User: The target is a UPF0033 domain-containing protein from Methylophilus, possibly just one domain of it: MHTNIDIELDLTGLDSPLPMLKTKELLDSLSSGQVVLVKTTAAGSEQNIRNLINNHPVTLLSLHKQDGVFNFLIEKDAAL

The starting design is a nanobody, numbered sequentially along its chain: EVQLVESGGGLVQAGGSLRLSCVASGITVSSSAMAWYRQPPGNERDWVATIWGGLLDYADSVKGRFTVSRDNAKNTLYLQMNSLEPEDTATYYCWDYDDDIWGQGTLVTVSS

Here is the predicted structure of the unmutated complex.
């Protein structure tokens, strides 16, 4: 598990559509190599955020669920 | 400036269908994070559906009955509503997340 997190985005307690949209906003703003931790509890959030990752130049480093909280560790891919 | 204009609302009997339109200017619908909301009479706005790129999500109450789509040439977002129920009666709004802009809404009334 990486310990060098550049941005932590806590979306716990937020209802749709905010977890997906705020994650999109963050992913759009990242510089190459930045690592972010996104936390959410909303139903369906896991699949929506996985879909965002698959459609952005980012890599999911890990996903951990603890106490109803999904923790997504995401890295912005290198610029070409 | 961003403008969103909804249309297509009206009176329909339960079990019927309607398609709502949201014509956008000042943004490009195909690349924008957009959503449909609805406000039942005397209640708060409730989220209905979200579209962003190729990603779609729906509120549980409308899954399987409502479909979001878009026409990029017309810069228009659609909400196809099937199997309508009286509980779907509301003013429907489209919303642009990035600019926090709402349309003026279009009223849908579903009678039994």
């Amino acid at each position: 598990m990486h310990t060098n997190i550049d941005i932590e985005l806590d979306l716990t307690g937020l209802d749709s559509p905010l977890p997906m949209l705020k994650t999109k906003e963050l992913l759009d703003s990242l510089s190459s190599g930045q690592v972010v931790l996104v936390k959410t509890t909303a139903a369906g959030s896991e699949q929506n955020i996985r879909n965002l990752i698959n459609n952005h130049p980012v890599t999911l480093l890990s996903l951990h669920k603890q106490d109803g909280v999904f923790n997504f560790l995401i890295e912005k891919d290198a610029a070409l | 400036e961003v403008q969103l204009v909804e249309s297509g609302g009206g009176l329909v009997q339960a079990g019927g269908s309607l398609r709502l339109s949201c014509v956008a200017s000042g943004i490009t619908v195909s690349s924008s994070a957009m959503a449909w909301y609805r406000q039942p009479p005397g209640n708060e706005r409730d989220w209905v559906a979200t579209i962003w790129g190729g990603l779609l999500d729906y509120a549980d109450s409308v899954k399987g009955r409502f479909t979001v789509s878009r026409d990029n040439a017309k810069n228009t977002l659609y909400l196809q509503m099937n199997s309508l129920e009286p509980e779907d009666t509301a003013t429907y709004y489209c919303w642009d997340y990035d600019d926090d802009i709402w349309g003026q809404g279009t009223l849908v009334t579903v009678s039994s």

How does it sit?

Reply: All structures and binding effects here are computed predictions, and none is a measurement. The nanobody covers a largely helical patch. Its framework Trp47 lies against the target's loop residues Ser16 and Pro17. In CDR2, Thr50 contacts the target's Pro17 and Met20, Trp52 meets Lys24 and Leu52, Leu55 rests on Asn51 and Leu52, and Asp57 hydrogen-bonds to Asn48. In CDR3, Trp95 and Tyr97 both touch the target's Leu21, and Tyr97 also leans on Glu25 and hydrogen-bonds to it.

User: What does T50R+Y97F do to the nanobody?

Reply: The modelled interaction gets much weaker, and no reliable pose emerges. Arginine brings a long, charged chain to where Thr50 meets the target's nonpolar Pro17 and Met20, while phenylalanine lacks the hydroxyl for bonding to Glu25. Either could be responsible.

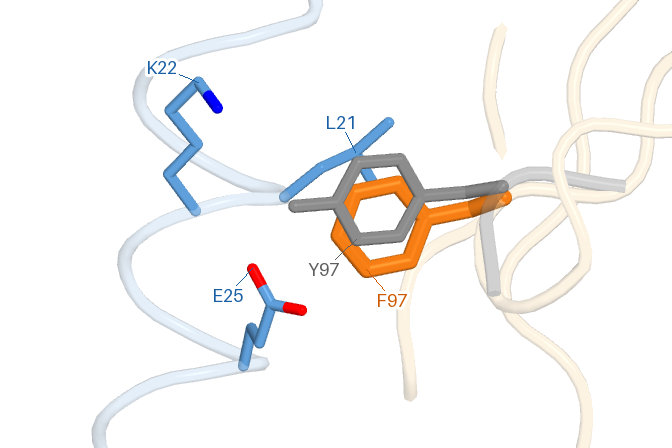
Y97F, overlaid on the earlier pose near Leu21, Lys22 and Glu25, with the old side chain gray, the new one orange and target residues blue. Only one of the repeated predictions is pictured each time, with dashes for its possible hydrogen bonds; the text goes by what most predictions agree on, which may be fewer bonds.

User: What about Y97R+D98L?

Reply: This is predicted to weaken binding greatly. Arginine could in principle pair with the target's Glu25, but it gives up the ring lying on Leu21. The binder's Asp98 has no stable contact to lose. With the placement uncertain, the new contacts are unknown.

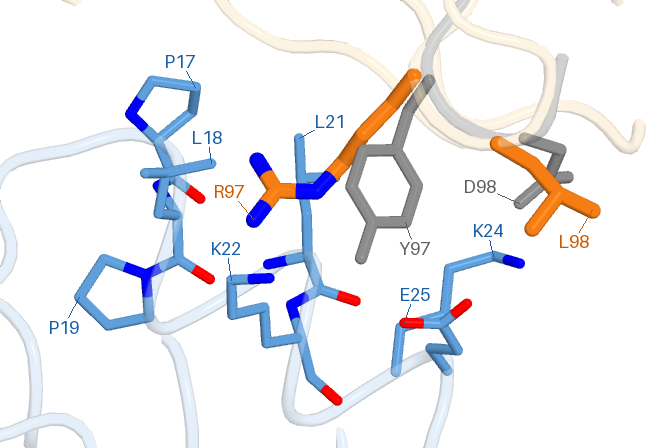
Y97R+D98L, overlaid on the earlier pose near the target's Leu21, Lys22 and Glu25.

User: And A33V+L55V+Y97T?

Reply: The modelled interface deteriorates sharply, leaving no dependable pose. Ala33 in CDR1 only grazes the target's Leu21, and valine adds bulk there. The other edits shorten side chains that reach Asn51, Leu52, Leu21 and Glu25, so lost packing is a plausible cause.

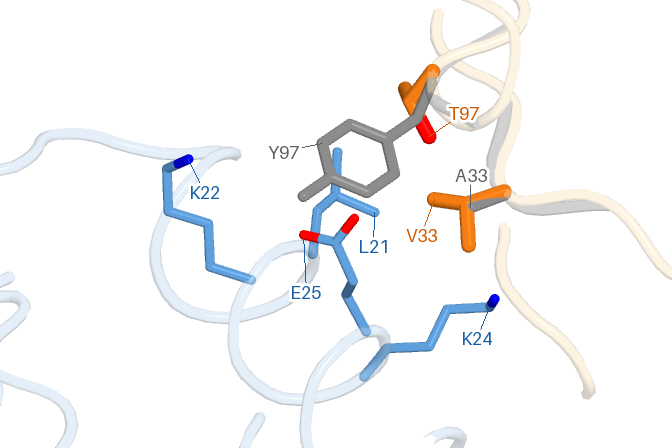
Y97T and A33V, overlaid on the earlier pose near the target's Leu21 and Glu25.

User: How does L55V+Y97R fare?

Reply: The modelled interaction is far weaker, and the docking is unresolved. Valine has less reach toward the target's Asn51 and Leu52, and arginine again replaces the ring on Leu21. Both edits have appeared before, but neither on its own.

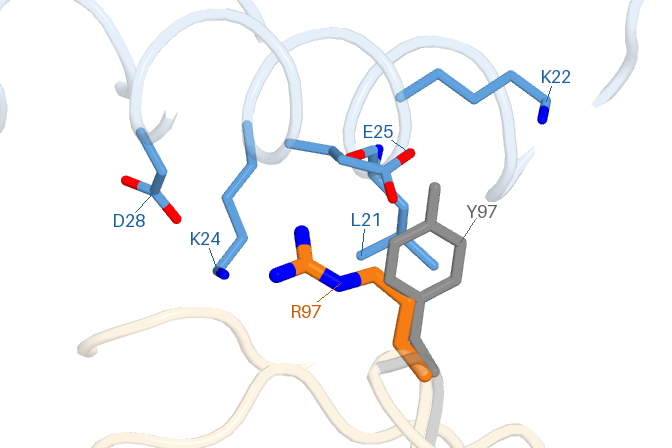
Y97R, overlaid on the earlier pose near the target's Leu21, Glu25 and Asp28.

User: What happens with Y97W+D98W?

Reply: The modelled interface deteriorates badly, with no trustworthy placement. Tryptophan keeps position 97 aromatic, but it is larger and presents its hydrogen-bond donor differently from the tyrosine that reaches the target's Glu25. Another bulky ring next door may add crowding.

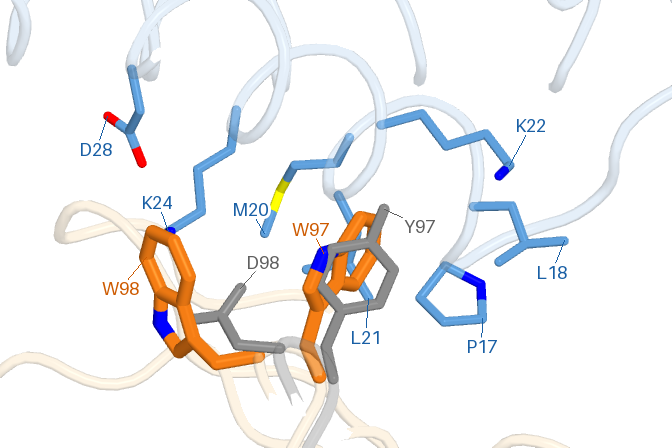
Y97W+D98W, overlaid on the earlier pose near the target's Leu18, Leu21 and Lys22.

User: And T50R+Y97N?

Reply: The pair is predicted to weaken binding severely, and the pose is uncertain. Asparagine can hydrogen-bond, but is probably too short to span the target's Leu21 and Glu25 as tyrosine does. Arginine again puts charge by Pro17 and Met20.

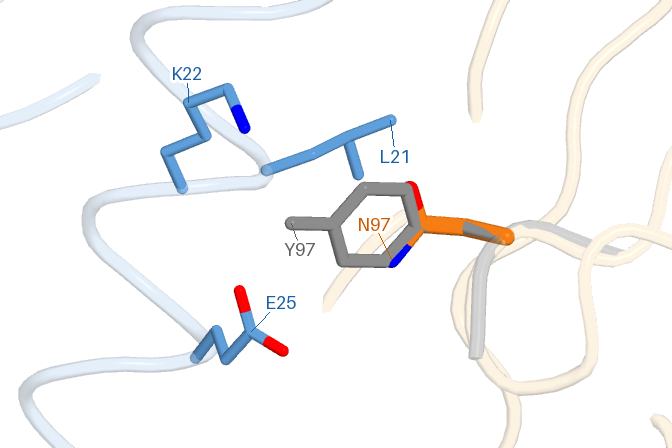
Y97N, overlaid on the earlier pose near the target's Leu21, Lys22 and Glu25.

User: What does T50D+D57R+Y97K give?

Reply: A much weaker modelled interaction, without a settled pose. Aspartate places charge by the target's Pro17 and Met20, arginine replaces the acceptor bonded to Asn48, and lysine removes the ring from Leu21. Their effects cannot be separated.

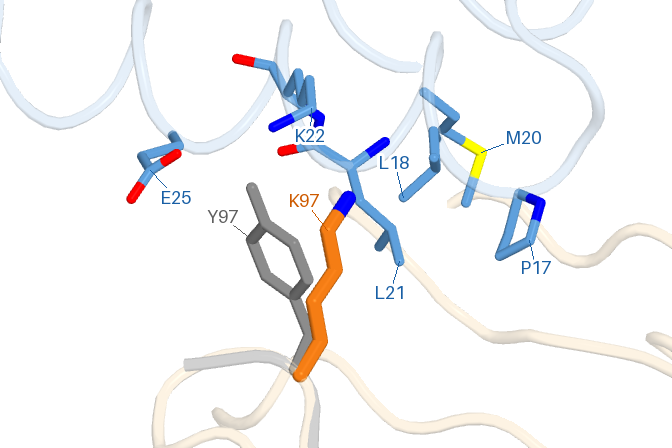
Y97K, overlaid on the earlier pose near the target's Leu21, Lys22 and Glu25.

User: How about D57L+W95L?

Reply: The modelled interface deteriorates greatly, and no convincing arrangement appears. Leucine's side chain cannot reproduce Asp57's hydrogen bond to the target's Asn48, and at position 95 it offers Leu21 less surface than tryptophan. Either loss might matter, even with Tyr97 intact.

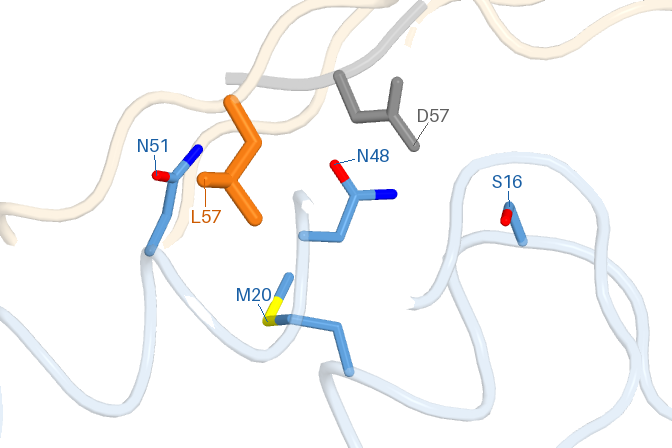
D57L with the target's Met20, Asn48 and Asn51.

User: And L55A+W95D?

Reply: These edits are predicted to weaken binding by a wide margin, with the placement left in doubt. Alanine removes most of the side chain touching the target's Asn51 and Leu52. Aspartate puts a charge where Trp95 covers Leu21, probably a poor match for leucine.

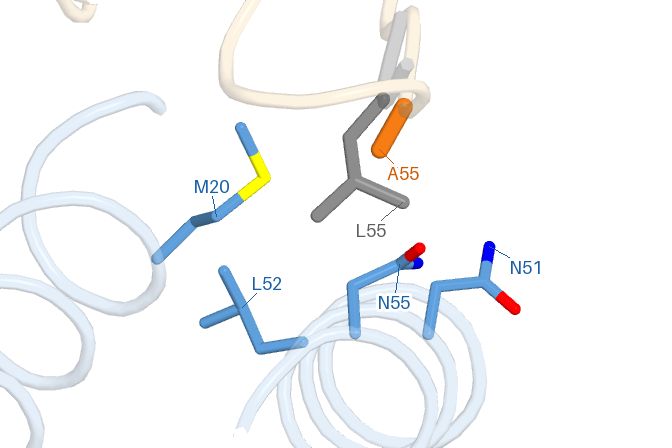
L55A, overlaid on the earlier pose near the target's Asn51 and Leu52.

User: What about Y97P+D98N?

Reply: The modelled interaction gets weaker, though less drastically than in the preceding variants. Proline removes the aromatic ring and hydroxyl facing the target's Leu21 and Glu25, while asparagine neutralizes a residue without stable contacts. There is no reliable pose to explain the milder decline.

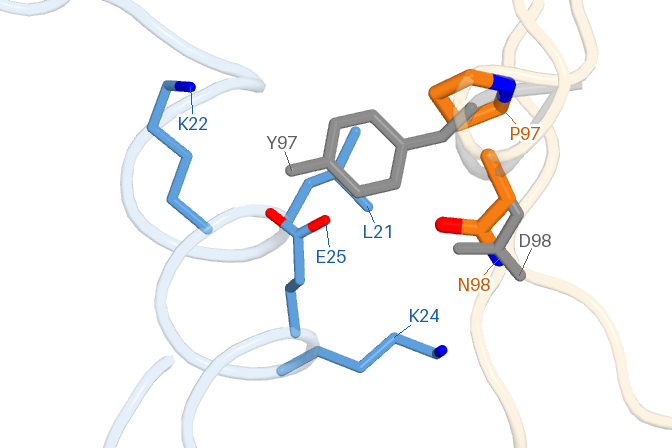
Y97P+D98N, overlaid on the earlier pose near the target's Leu21 and Glu25.

User: How does A33V+Y97I do?

Reply: The modelled interface deteriorates steeply, and its geometry is uncertain. Both new side chains are hydrophobic, which in principle suits the target's Leu21, but isoleucine cannot bond to Glu25 and valine needs more room than alanine. The starting design remains the running best.

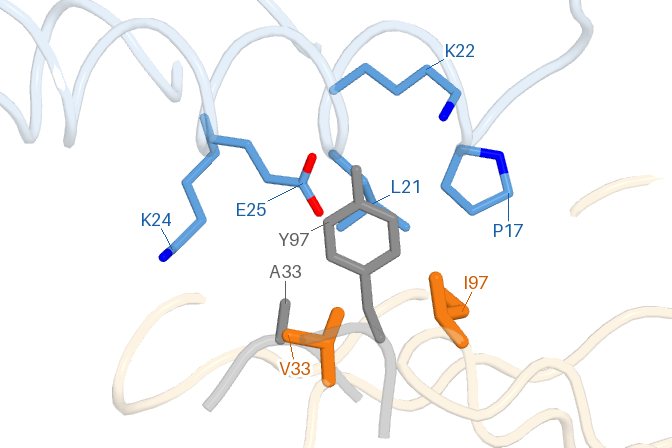
Y97I and A33V with the target's Leu21, Lys24 and Glu25.

User: What does T50V+G54D do?

Reply: The modelled interaction gets much stronger, making this the running best. Val50 contacts the target's Pro17 and Leu21, whereas threonine touched Pro17 and Met20. Swapping a hydroxyl for a methyl plausibly suits this nonpolar spot. Position 54 has no stable contact before or after, though it could affect the loop's shape, so the credit stays shared.

Elsewhere, the binder's Trp52 gains the target's Glu25 and Tyr97 gains Leu18, while Leu55 leaves Asn51 and Leu52.

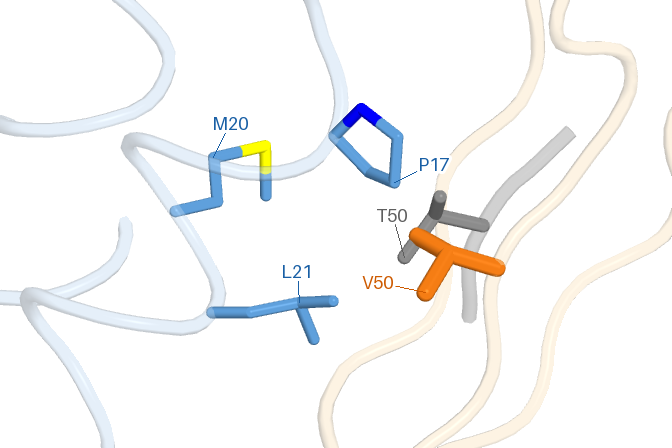
T50V with the target's Pro17, Met20 and Leu21.

User: From there, what about W52F+L55Y+D98R?

Reply: This is predicted to weaken binding, so the running best stands. Phe52 keeps the target's Leu21 and Lys24 but loses Glu25. Leu55 now lies on Met20 and Lys24; tyrosine keeps those, adds Leu52, Asn55 and His56, and hydrogen-bonds to the target's His56 and Leu52 backbone. Arg98 removes a negative charge near Glu25 without making a stable contact.

The binder's Val50 gains Met20 as Asp57 loses it. These contacts do not clearly explain the decline.

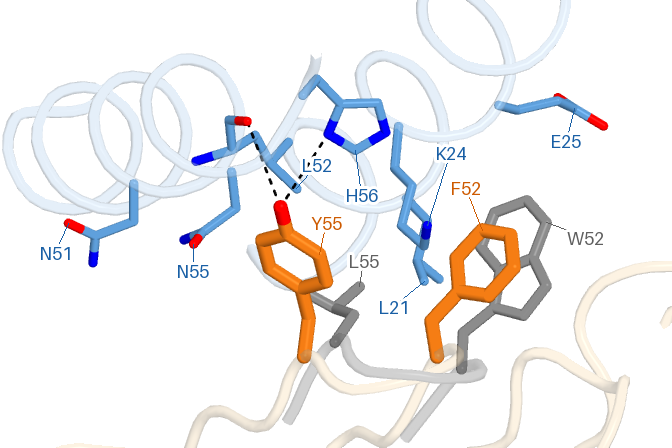
L55Y and W52F with the target's Lys24, Glu25, Leu52 and His56.

User: And L55Y+L56H?

Reply: The modelled interface improves, and both edits join the running best. Tyr55 retains leucine's contacts with the target's Met20 and Lys24 and extends to Leu52. The binder's His56 makes a backbone hydrogen bond to Asn51, where Leu56 had no lasting contact. Its neighbor Asp57 also bonds to Asn51, while losing Met20.

Broader packing and better-placed polar groups may both help. Since L55Y also appears in a weaker variant, its value may depend on its neighbors.

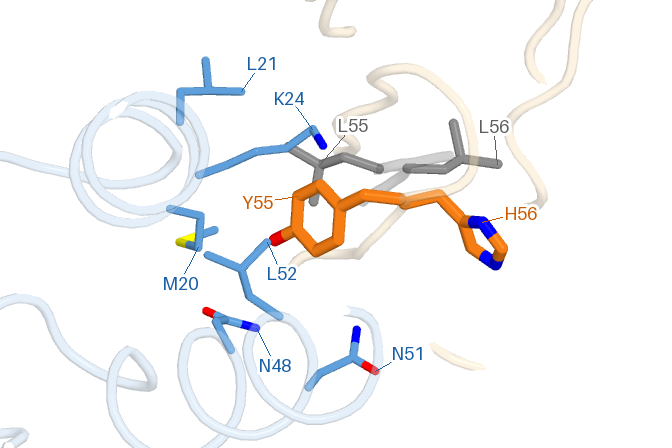
L55Y+L56H with the target's Met20, Lys24, Asn51 and Leu52.

User: What happens with A33D+W95Y?

Reply: The modelled interaction gets far weaker, with no credible pose, and neither edit is kept. Both positions face the target's Leu21. Aspartate brings charge to a spot that alanine just brushes, and tyrosine supplies a smaller ring than tryptophan. Either could disturb this hydrophobic contact.

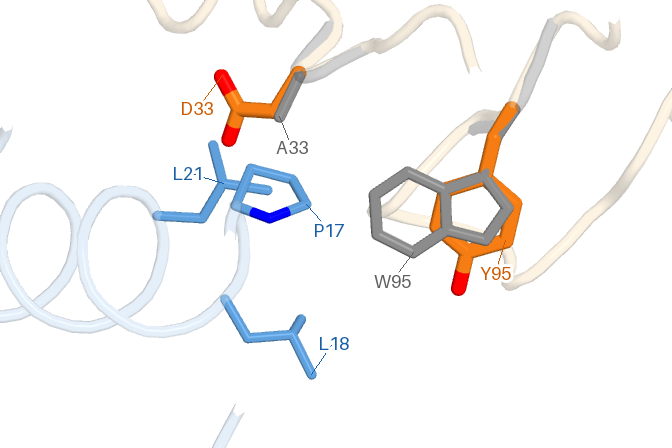
W95Y and A33D, overlaid on the earlier pose near the target's Pro17, Leu18 and Leu21.

User: How about M34L+W52S+D98R?

Reply: This variant is predicted to strengthen binding and becomes the running best. Trp52 touches the target's Leu21, Lys24 and Glu25, whereas serine keeps only Lys24, so the large ring seems dispensable here. Position 34 in CDR1 has no stable target contact as either residue.

Arg98 makes none either, but replacing aspartate may relieve repulsion from Glu25. That is only an inference, since D98R also features in a weaker variant.

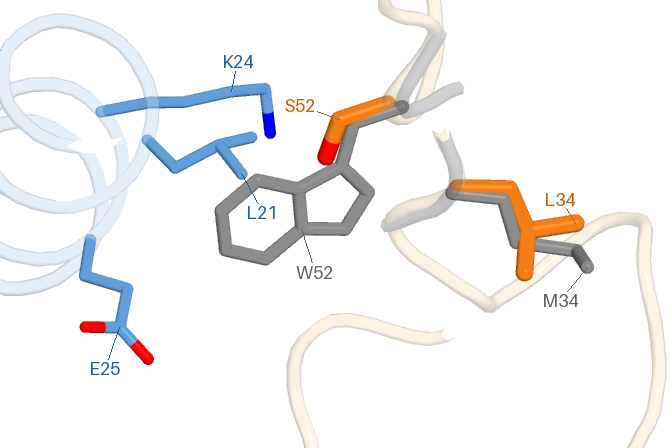
W52S and M34L with the target's Leu21, Lys24 and Glu25.

User: What does Y55M+Y97F do?

Reply: The modelled interface deteriorates greatly, so both tyrosines stay. Met55 holds the target's Met20 and Leu52 but drops Lys24. Phe97 keeps Leu18 and Leu21 and picks up Lys22, but loses Glu25, hydrogen bond included.

The binder's Val50 gains Met20, yet Tyr37 leaves Pro17, Trp47 leaves Met20, and Asp57 stops bonding to Asn51. The missing hydroxyl at 97 is a plausible cause, though the change at 55 may contribute.

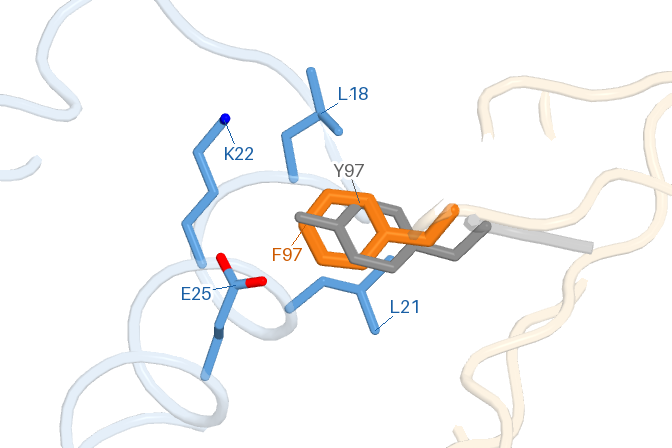
Y97F with the target's Leu18, Leu21, Lys22 and Glu25.

User: And A33W+V50F?

Reply: The modelled interaction gets weaker, and the running best is unchanged. Trp33 spreads over the target's Leu21, Lys24 and Glu25, where alanine only skimmed Leu21. Phe50 keeps Leu21 and gains Met20 and Lys24, but gives up Pro17.

The binder's Ser52 loses Lys24. Tyr55 leaves Met20 and Lys24, touching Asn55 and bonding to the Leu52 backbone, while Trp47 gains Asn48. The added bulk seems to displace existing contacts.

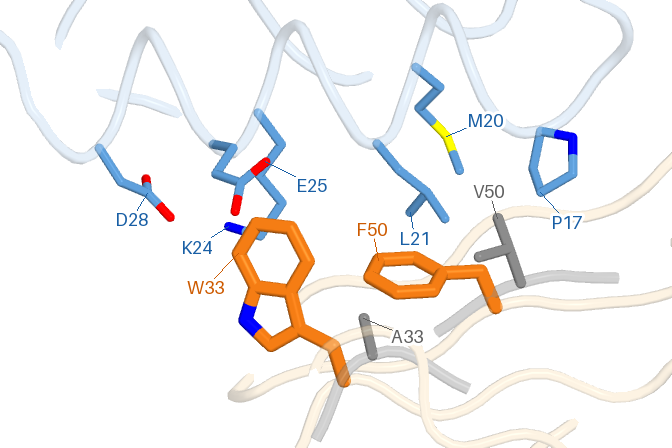
V50F and A33W with the target's Pro17, Met20, Leu21 and Lys24.

User: Which design is best overall?

Reply: The one carrying M34L+T50V+W52S+G54D+L55Y+L56H+D98R. It is predicted to bind much more strongly than the start, and its modelled interface is well defined.

Its sequence is: EVQLVESGGGLVQAGGSLRLSCVASGITVSSSALAWYRQPPGNERDWVAVISGDYHDYADSVKGRFTVSRDNAKNTLYLQMNSLEPEDTATYYCWDYRDDIWGQGTLVTVSS

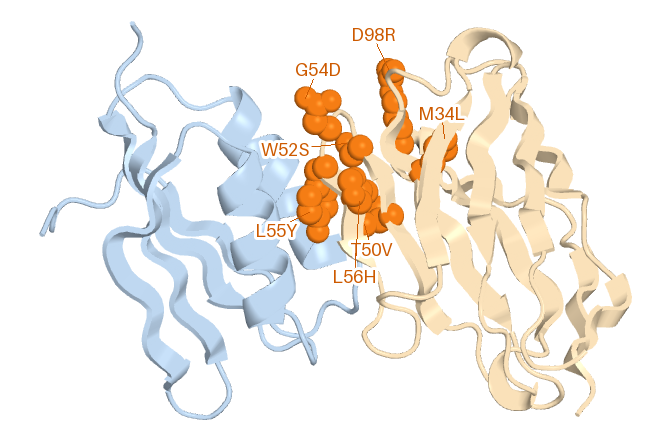
The whole final complex, with the target pale blue, the binder pale orange and side chains that differ from the start as orange spheres.

User: So what does this target want from a binder?

Reply: The predictions favor nonpolar cover over the target's Pro17, Leu18, Met20 and Leu21, with polar partners at the edges. Framework Tyr37 and Trp47 cover Pro17, compact Val50 fits against Pro17 and Leu21, and broad Trp95 lies on Leu21. Tyr97 combines a ring for Leu18 and Leu21 with a hydroxyl for Glu25. Every variant replacing Trp95 or Tyr97 fares worse, though always alongside other edits.

In CDR2, the favored combination has a small Ser52 by the target's Lys24, an aromatic Tyr55 across Met20, Lys24 and Leu52, a backbone hydrogen bond between position 56 and Asn51, and Asp57 bonding to Asn48 and Asn51.

The predictions argue against charge at binder positions 33, 50 and 95, extra bulk at 33 and 50, and perhaps an acid at 98 near Glu25. Added contacts alone do not ensure a better modelled interface, and because no edit appears singly, these preferences are firmest as combinations.